# Mutations at the interface of a nanobody and a RelE/ParE family toxin

A surface that mixes exposed hydrophobic groups with charges of both signs poses a chemical problem: a binder must cover the nonpolar patches without stranding a charge away from water or a partner. The target here, a type II toxin-antitoxin system RelE/ParE family toxin from Pseudonocardiaceae, presents such a surface across helices, a strand and adjoining loops. The binder is a 125-residue nanobody (VHH).

Target sequence: MGYRVIVHDEVRQIAATLPKAALTSFNEALTVLELTPRNGELLNPAKPDGVWELLFHGGRGRLFYLIIEHAVEVHAVDAQHIG

Starting nanobody: DVQLVESGGGSVQAGGSLRLSCAASGKTSSIFAMGWFRQAPGKEREGVAAGFPASGRTYYADSVKGRFTVSLDNAENTVYLQMNSLKPEDTALYYCAATVLLSGYVDPDDRLDYWGQGTQVTVSS

Predicted structure:
């Protein structure tokens, strides 16, 4: 299968507040992380094991995550949404 | 439930093209995502490409970007994978998959995945 996506509690809490269109786009983003997590942007290119960002909801949402390659896992660790 | 039927696999020379099709039937209005996975002998299954019926957006694995194109026909509930510039390393059993969300929320464990039987693609050098 693809990567196992582990959604941390901080992200779950934000997702629970999303309106329907944002939640649909958020779920698409999680599916992208399962399949092809490098479709996002590595925030600091000098830290290849660092934090990635994938935008959702037309850029109004930001999903922050780590790729743990040896475990074939992606950890969604933070999110922001501006309404 | 959802049933998936793949077609279009075969053998081609390196540099050639193939087009895979996956027709979905059953409760297809509930499909959140459709996509393609592949598995080569002795390797783990990997994601290749995905499409989202509601948004029309598509995404690709790095290894196939620029060569493969996924497209959706929502009226026919069919996903296609156009594979161009094929390489021997693309040789694999290609599976169509569909995802249905049970809750509409963030928990990846709260969903159903449906799989086709797979169609073989063989690329000779």
């Amino acid at each position: 299968m693809g990567y196992r996506v582990i959604v941390h509690d901080e992200v779950r809490q934000i997702a629970a507040t999303l309106p329907k269109a944002a939640l649909t786009s958020f779920n698409e983003a999680l599916t992208v992380l399962e399949l092809t997590p490098r479709n996002g942007e590595l925030l600091n290119p000098a830290k290849p094991d660092g934090v990635w960002e994938l935008l959702f909801h037309g850029g109004r949402g930001r999903l922050f995550y780590l790729i743990i390659e040896h475990a074939v896992e992606v950890h969604a660790v933070d999110a922001q949404h501006i309404g | 439930d959802v049933q998936l039927v793949e077609s279009g696999g075969g053998s081609v020379q390196a540099g050639g093209s193939l087009r895979l099709s996956c027709a979905a039937s059953g409760k297809t209005s509930s499909i959140f995502a459709m996509g393609w996975f592949r598995q080569a002998p002795g390797k783990e299954r990997e994601g290749v490409a995905a499409g989202f019926p509601a948004s029309g957006r598509t995404y690709y694995a790095d290894s196939v970007k620029g060569r493969f194109t996924v497209s959706l026909d929502n009226a026919e509930n069919t996903v296609y994978l156009q594979m161009n510039s094929l390489k021997p390393e693309d040789t694999a059993l290609y599976y169509c998959a569909a995802t249905v969300l049970l809750s509409g929320y963030v928990d990846p464990d709260d969903r159903l995945d449906y799989w086709g039987q797979g169609t073989q693609v063989t690329v000779s050098s």

All structures and binding outcomes described here come from computation, and none has been measured. Numbering is sequential along each chain and follows no antibody scheme. Each variant is built on and compared with the reference, meaning the best design so far. Mutations are always in the binder, and target residues are identified as such.

## CDR1 and CDR3 near target N27

F32R replaces a CDR1 phenylalanine that lies against target N27 and E28. Computed binding goes down, and the complex has no reliable pose. Arginine could in principle pair with the glutamate, but it may be a poor substitute for a compact, nonpolar ring.

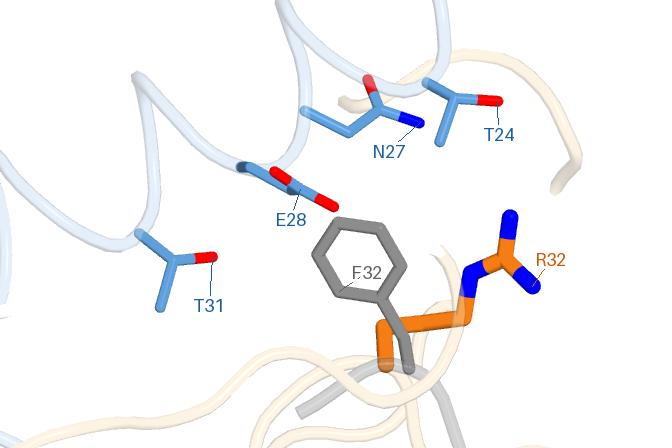
F32R beside target T24, N27, E28 and T31, with the old side chain in gray, the new one in orange and target residues in blue. In every panel, a dashed line is a polar contact in that particular model; the text counts only contacts that most of the models share.

F32Y keeps the ring that meets target N27 and E28 and adds a hydroxyl. This too lowers computed binding. The binder's placement is uncertain, so one can only infer that the site has little tolerance for extra length or polarity.

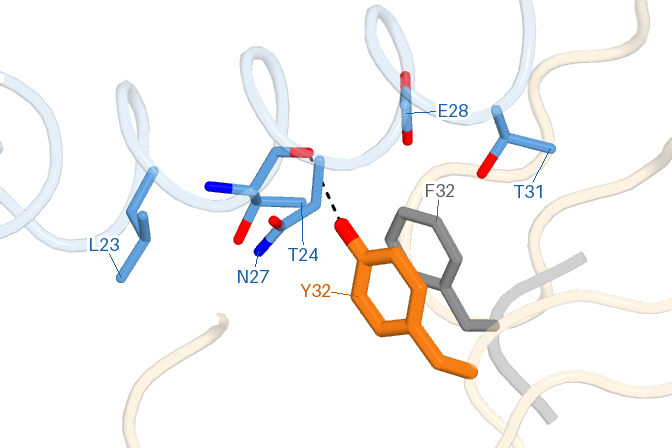
F32Y with target L23, T24, N27, E28 and T31.

L101Q alters a CDR3 leucine that only grazes target N27. Computed binding is essentially unchanged, and the starting design remains the reference. Glutamine makes the same marginal contact, while binder P108 picks up target L30. So peripheral a side chain probably contributes little in either form.

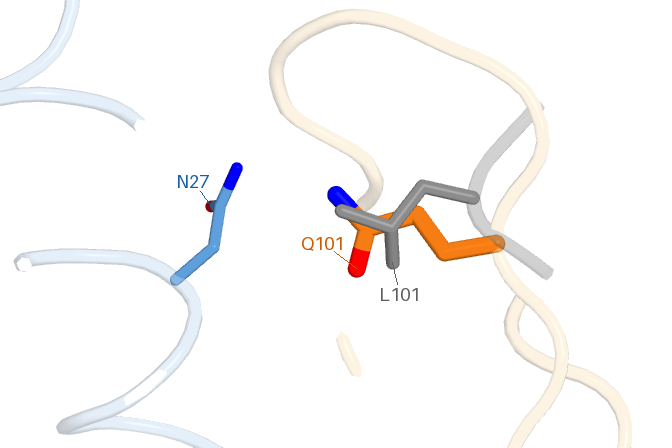
L101Q next to target N27.

F32R+L101S changes both the ring against target N27 and E28 and the leucine at the edge of N27. Computed binding falls, with no dependable pose to inspect. F32R was unfavorable alone and could account for this, leaving the effect of serine unknown.

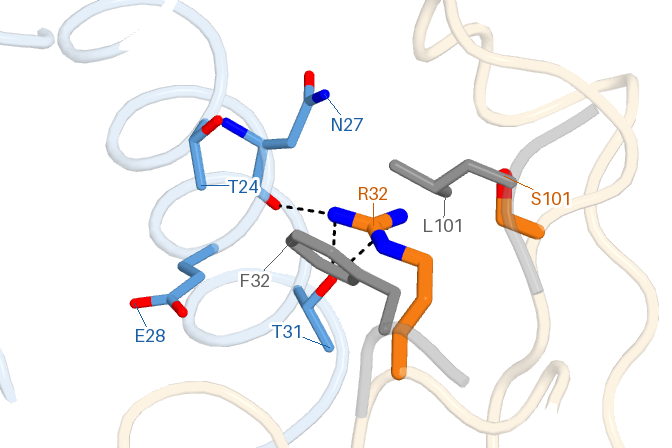
F32R+L101S with target T24, N27, E28 and T31.

## CDR3 near target E34 and the strand

D113K reverses the charge of a CDR3 residue that has no persistent contact with the target. Computed binding goes up, and this variant becomes the reference. The lysine rests against target E34 and forms a salt bridge with it. Elsewhere, binder R45 meets target M1 and binder R111 hydrogen-bonds to target N27. The likely benefit is that a long, positive side chain replaces an acid near the target's glutamate.

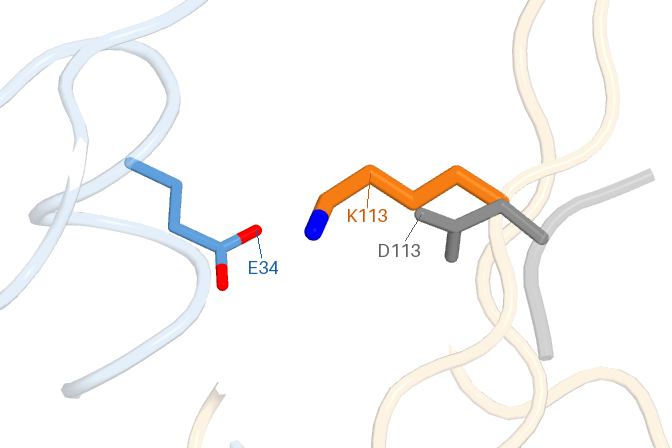
D113K beside target E34.

F32V+K113L removes the ring on target N27 and E28 along with the lysine paired with target E34. Computed binding drops sharply, and no trustworthy pose emerges. Valine offers less surface than phenylalanine and leucine cannot form a salt bridge, so either or both may be responsible.

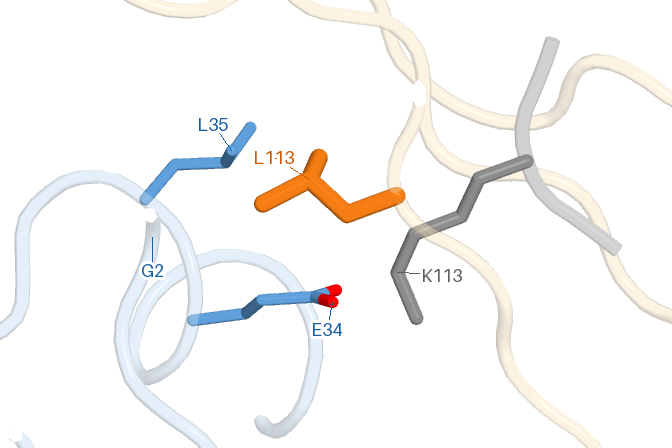
K113L with target G2, E34 and L35.

P108I replaces a CDR3 proline seated on V5 and V7 of the target's strand. The result is a decrease in computed binding. Isoleucine only brushes target V5, V7, R12 and L30, although binder V106 gains contact with target L23. Hydrophobicity alone seems insufficient, and proline's compact ring and constrained backbone may hold the loop against the strand.

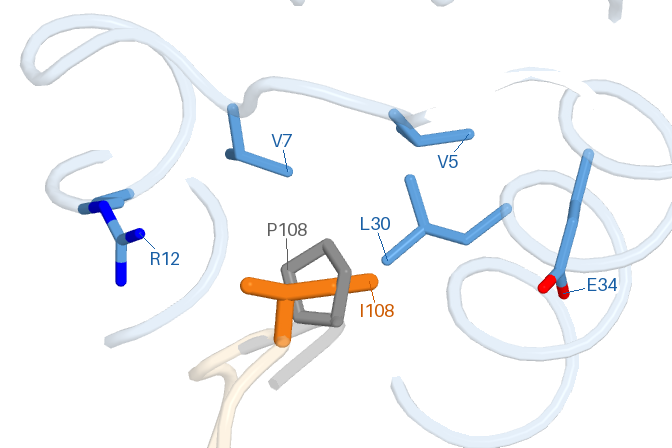
P108I among target V5, V7, R12, L30 and E34.

## CDR2 around target E28

R57Y exchanges the arginine that forms a salt bridge with target E28 for an aromatic residue. Computed binding declines. The tyrosine finds no lasting contact, so the charge pair appears to be lost with nothing in return.

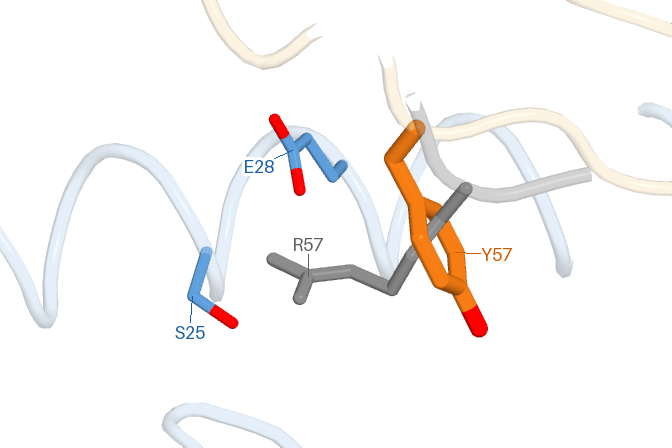
R57Y near target S25 and E28.

F52R puts a charge in place of a ring that covers target E28, T31 and V32. A large fall in computed binding follows, and the pose cannot be assigned with confidence. The nonpolar parts of this helix face probably need a broad hydrophobic partner, whatever attraction E28 might offer an arginine.

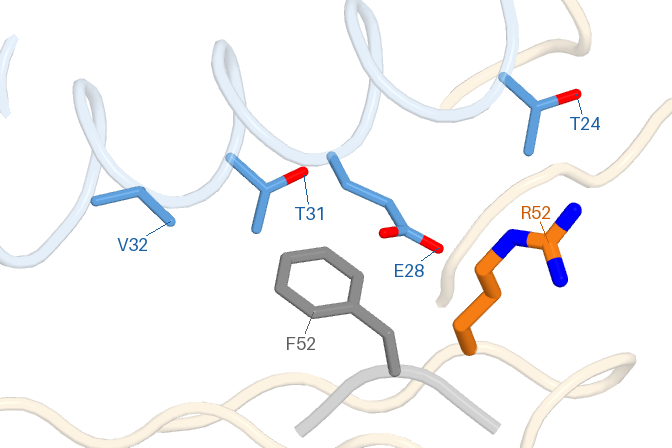
F52R with target T24, E28, T31 and V32.

S55K lengthens a serine that hydrogen-bonds to target E28. Computed binding goes down. The lysine lies against E28 but forms neither a hydrogen bond nor a salt bridge. A short hydroxyl side chain seems to fit the spacing, whereas a long one may overshoot the carboxylate.

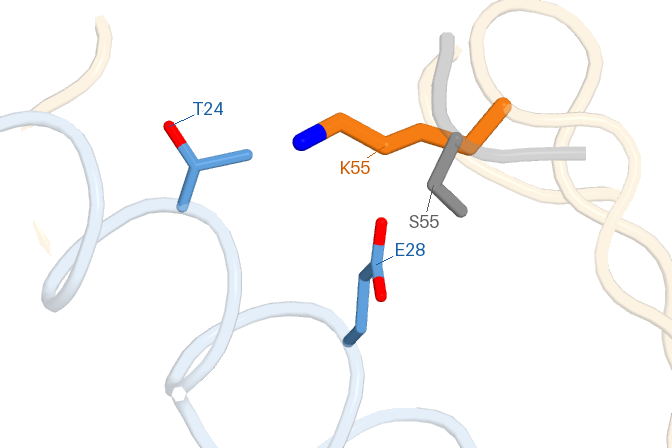
S55K beside target T24 and E28.

## CDR1 and CDR3 across the helices and strand

F32M+Y105K replaces the ring on target N27 and E28 and a CDR3 tyrosine that touches target L23 and N27. Computed binding is lower for the pair, and the model gives no convincing pose. Both mutations exchange a rigid aromatic group for a flexible chain, which may weaken packing, but their effects cannot be separated.

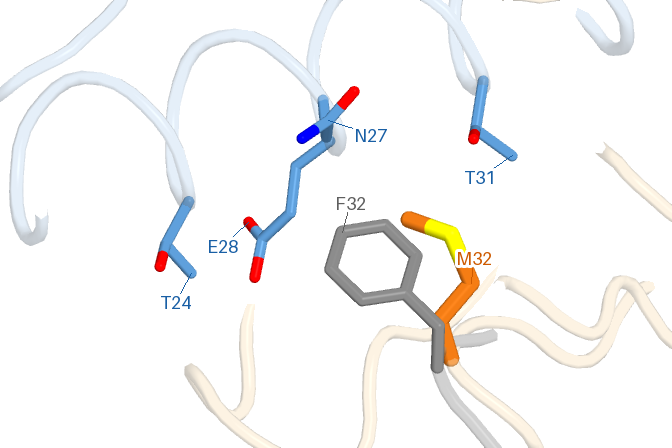
F32M with target T24, N27, E28 and T31.

D109E+L112E changes two CDR3 residues, neither in steady contact with the target. Computed binding rises substantially, making this the new reference. E109 packs against target R4 and forms a salt bridge with it, while E112 still has no stable partner on the target. Binder Y105 gains target R12 and L30, and binder R111 leaves L30. Glutamate's extra methylene plausibly brings the charge at 109 within reach of R4. However, E112 may help by reshaping the loop, and neither mutation is tested alone.

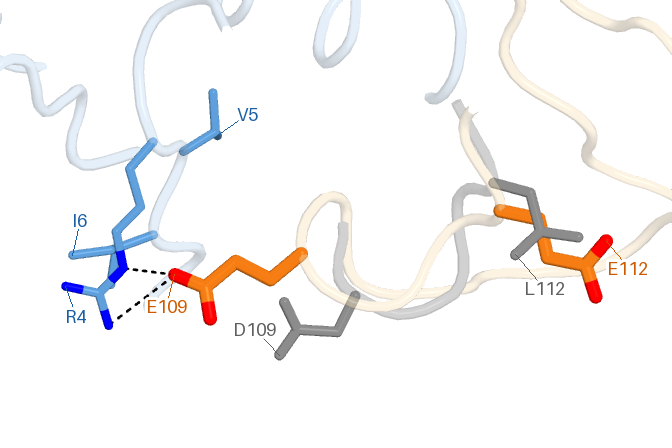
D109E+L112E with target R4, V5 and I6.

D107Y substitutes a ring for the aspartate paired with target R12. Computed binding goes down steeply. The tyrosine lies against R12, and the surrounding contacts rearrange. Binder Y105 loses target R12 and A15 and takes over the backbone hydrogen bond to target N27 from binder G104. Binder E109 now bridges to target R12, and binder V106 reaches target L23. The small acid probably both pairs with the arginine and keeps the loop in register, roles that the new contacts do not appear to make up for.

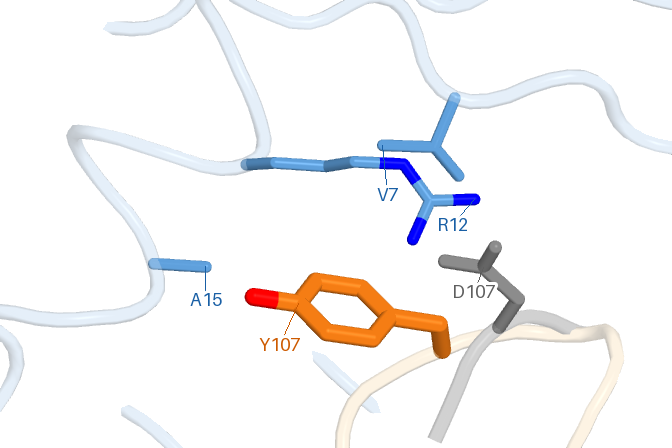
D107Y with target V7, R12 and A15.

## CDR2 and CDR3 along the helical face

S55F places a bulky ring where serine hydrogen-bonds to target E28. The loss in computed binding is large. Phenylalanine contacts target T24 instead, and binder Y105 loses target A15. As with lysine, a larger side chain gives up the hydrogen bond, which suggests that this position needs a small donor.

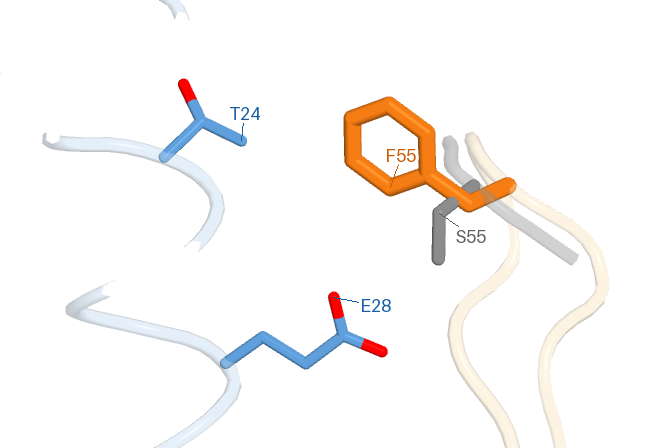
S55F near target T24 and E28.

A50V enlarges a CDR2 alanine that scarcely reaches target L35. Computed binding goes up, and the variant is carried forward as the reference. Valine packs against L35, and framework residue K65 gains a hydrogen bond to target N39. The added methyl groups likely fill a small gap beside the leucine.

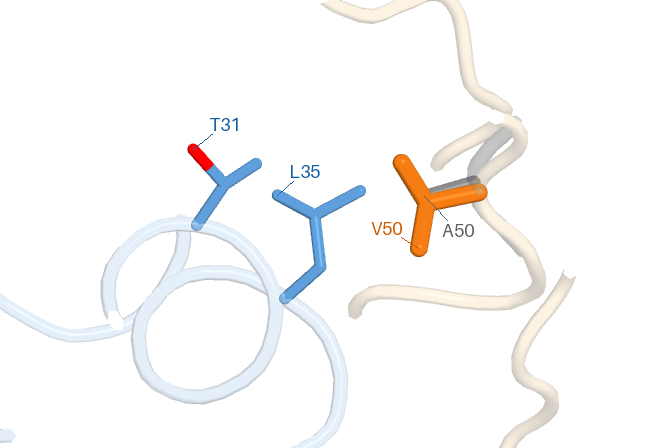
A50V beside target T31 and L35.

Y59M replaces a tyrosine resting on target V32 and N39. Computed binding falls markedly. Methionine keeps those contacts and adds target T36, but binder F52 loses target V32 and binder P108 loses target E34. Local contacts do not explain the size of the drop, though the rigid ring may help seat the wider interface.

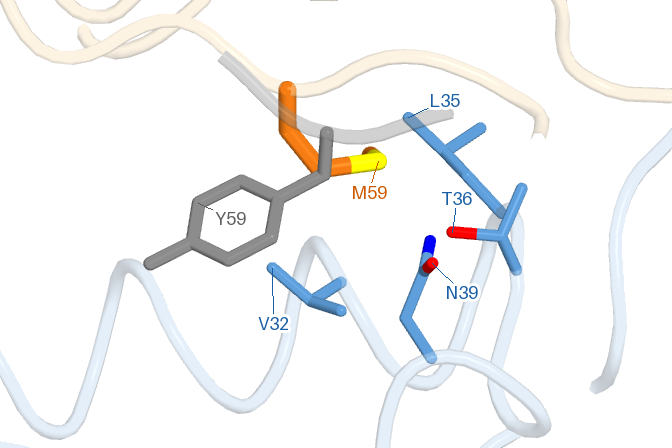
Y59M with target V32, L35, T36 and N39.

Y105L shortens a side chain that now spans target R12, A15, F26 and L30. This reduces computed binding. Leucine merely skims target N27. Binder V106 gains target F26, but binder P108 loses target L30 and E34, and the salt bridge from binder E109 to target R4 disappears. The aromatic ring probably anchors CDR3 between the helices, steadying contacts farther along the loop.

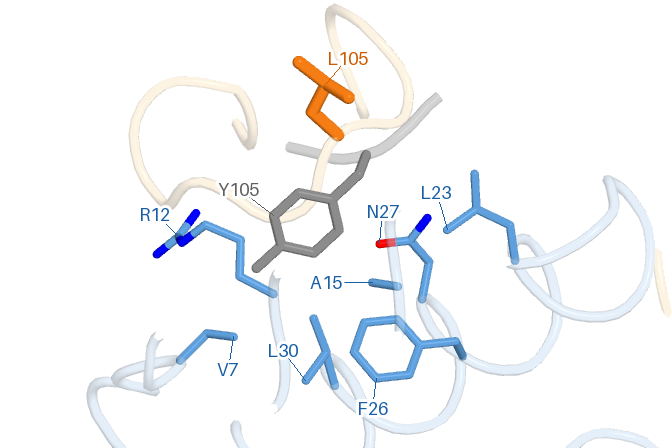
Y105L with target V7, R12, A15, L23, F26, N27 and L30.

F52G removes the side chain covering target E28, T31 and V32. Computed binding goes far down, and the binder has no well-defined placement. Glycine leaves the patch uncovered and may loosen the loop. Together with F52R, this points to a need for nonpolar bulk here.

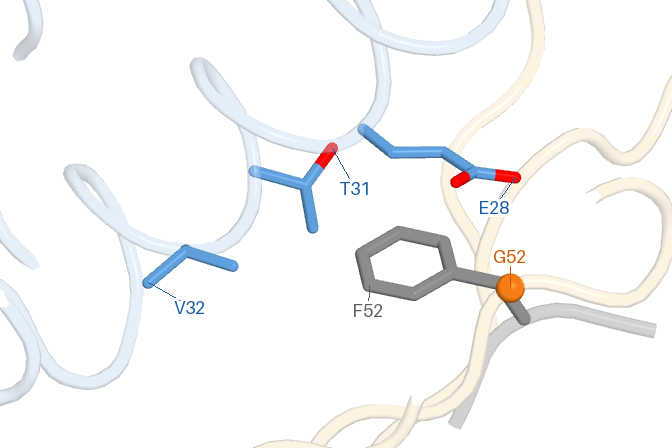
F52G with target E28, T31 and V32.

## The assembled interface

The best design is A50V+D109E+L112E+D113K. Its computed binding is far above that of the starting nanobody, and its interface is predicted with confidence.

Final sequence: DVQLVESGGGSVQAGGSLRLSCAASGKTSSIFAMGWFRQAPGKEREGVAVGFPASGRTYYADSVKGRFTVSLDNAENTVYLQMNSLKPEDTALYYCAATVLLSGYVDPEDREKYWGQGTQVTVSS

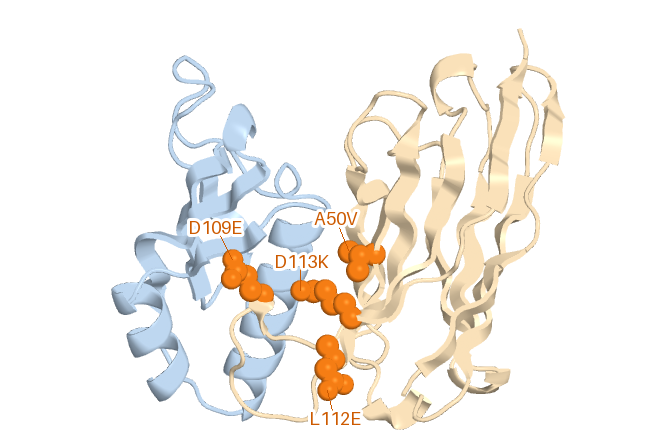
The whole final complex, with the target in pale blue, the binder in pale orange and side chains that differ from the start as orange spheres.

## What the target asks of a binder

The predictions favor aromatic rings over the target's helices: binder F32 on N27 and E28, F52 on E28, T31 and V32, Y59 on V32 and N39, and Y105 on R12, A15, F26 and L30. Smaller nonpolar residues complete the packing, with valine at 50 against target L35 and proline at 108 against target V5 and V7.

They also favor polar partners of suitable length for the target's charges. Target E28 takes binder S55 and R57, target R12 takes binder D107, and target E34 takes a lysine at 113. Target R4 pairs with a glutamate at 109, whose predicted benefit is established only together with E112. Position 101 accepts leucine or glutamine about equally.

The changes to avoid, according to the predictions, are replacing the interface rings, even F32 with tyrosine, enlarging S55, exchanging P108 for isoleucine, and trading a salt bridge for an aromatic side chain. A positive residue near target E28 is no advantage when it displaces a ring or a well-placed hydrogen bond. The gains in computed binding come from variants that keep the established anchors and alter positions that previously made little or no contact.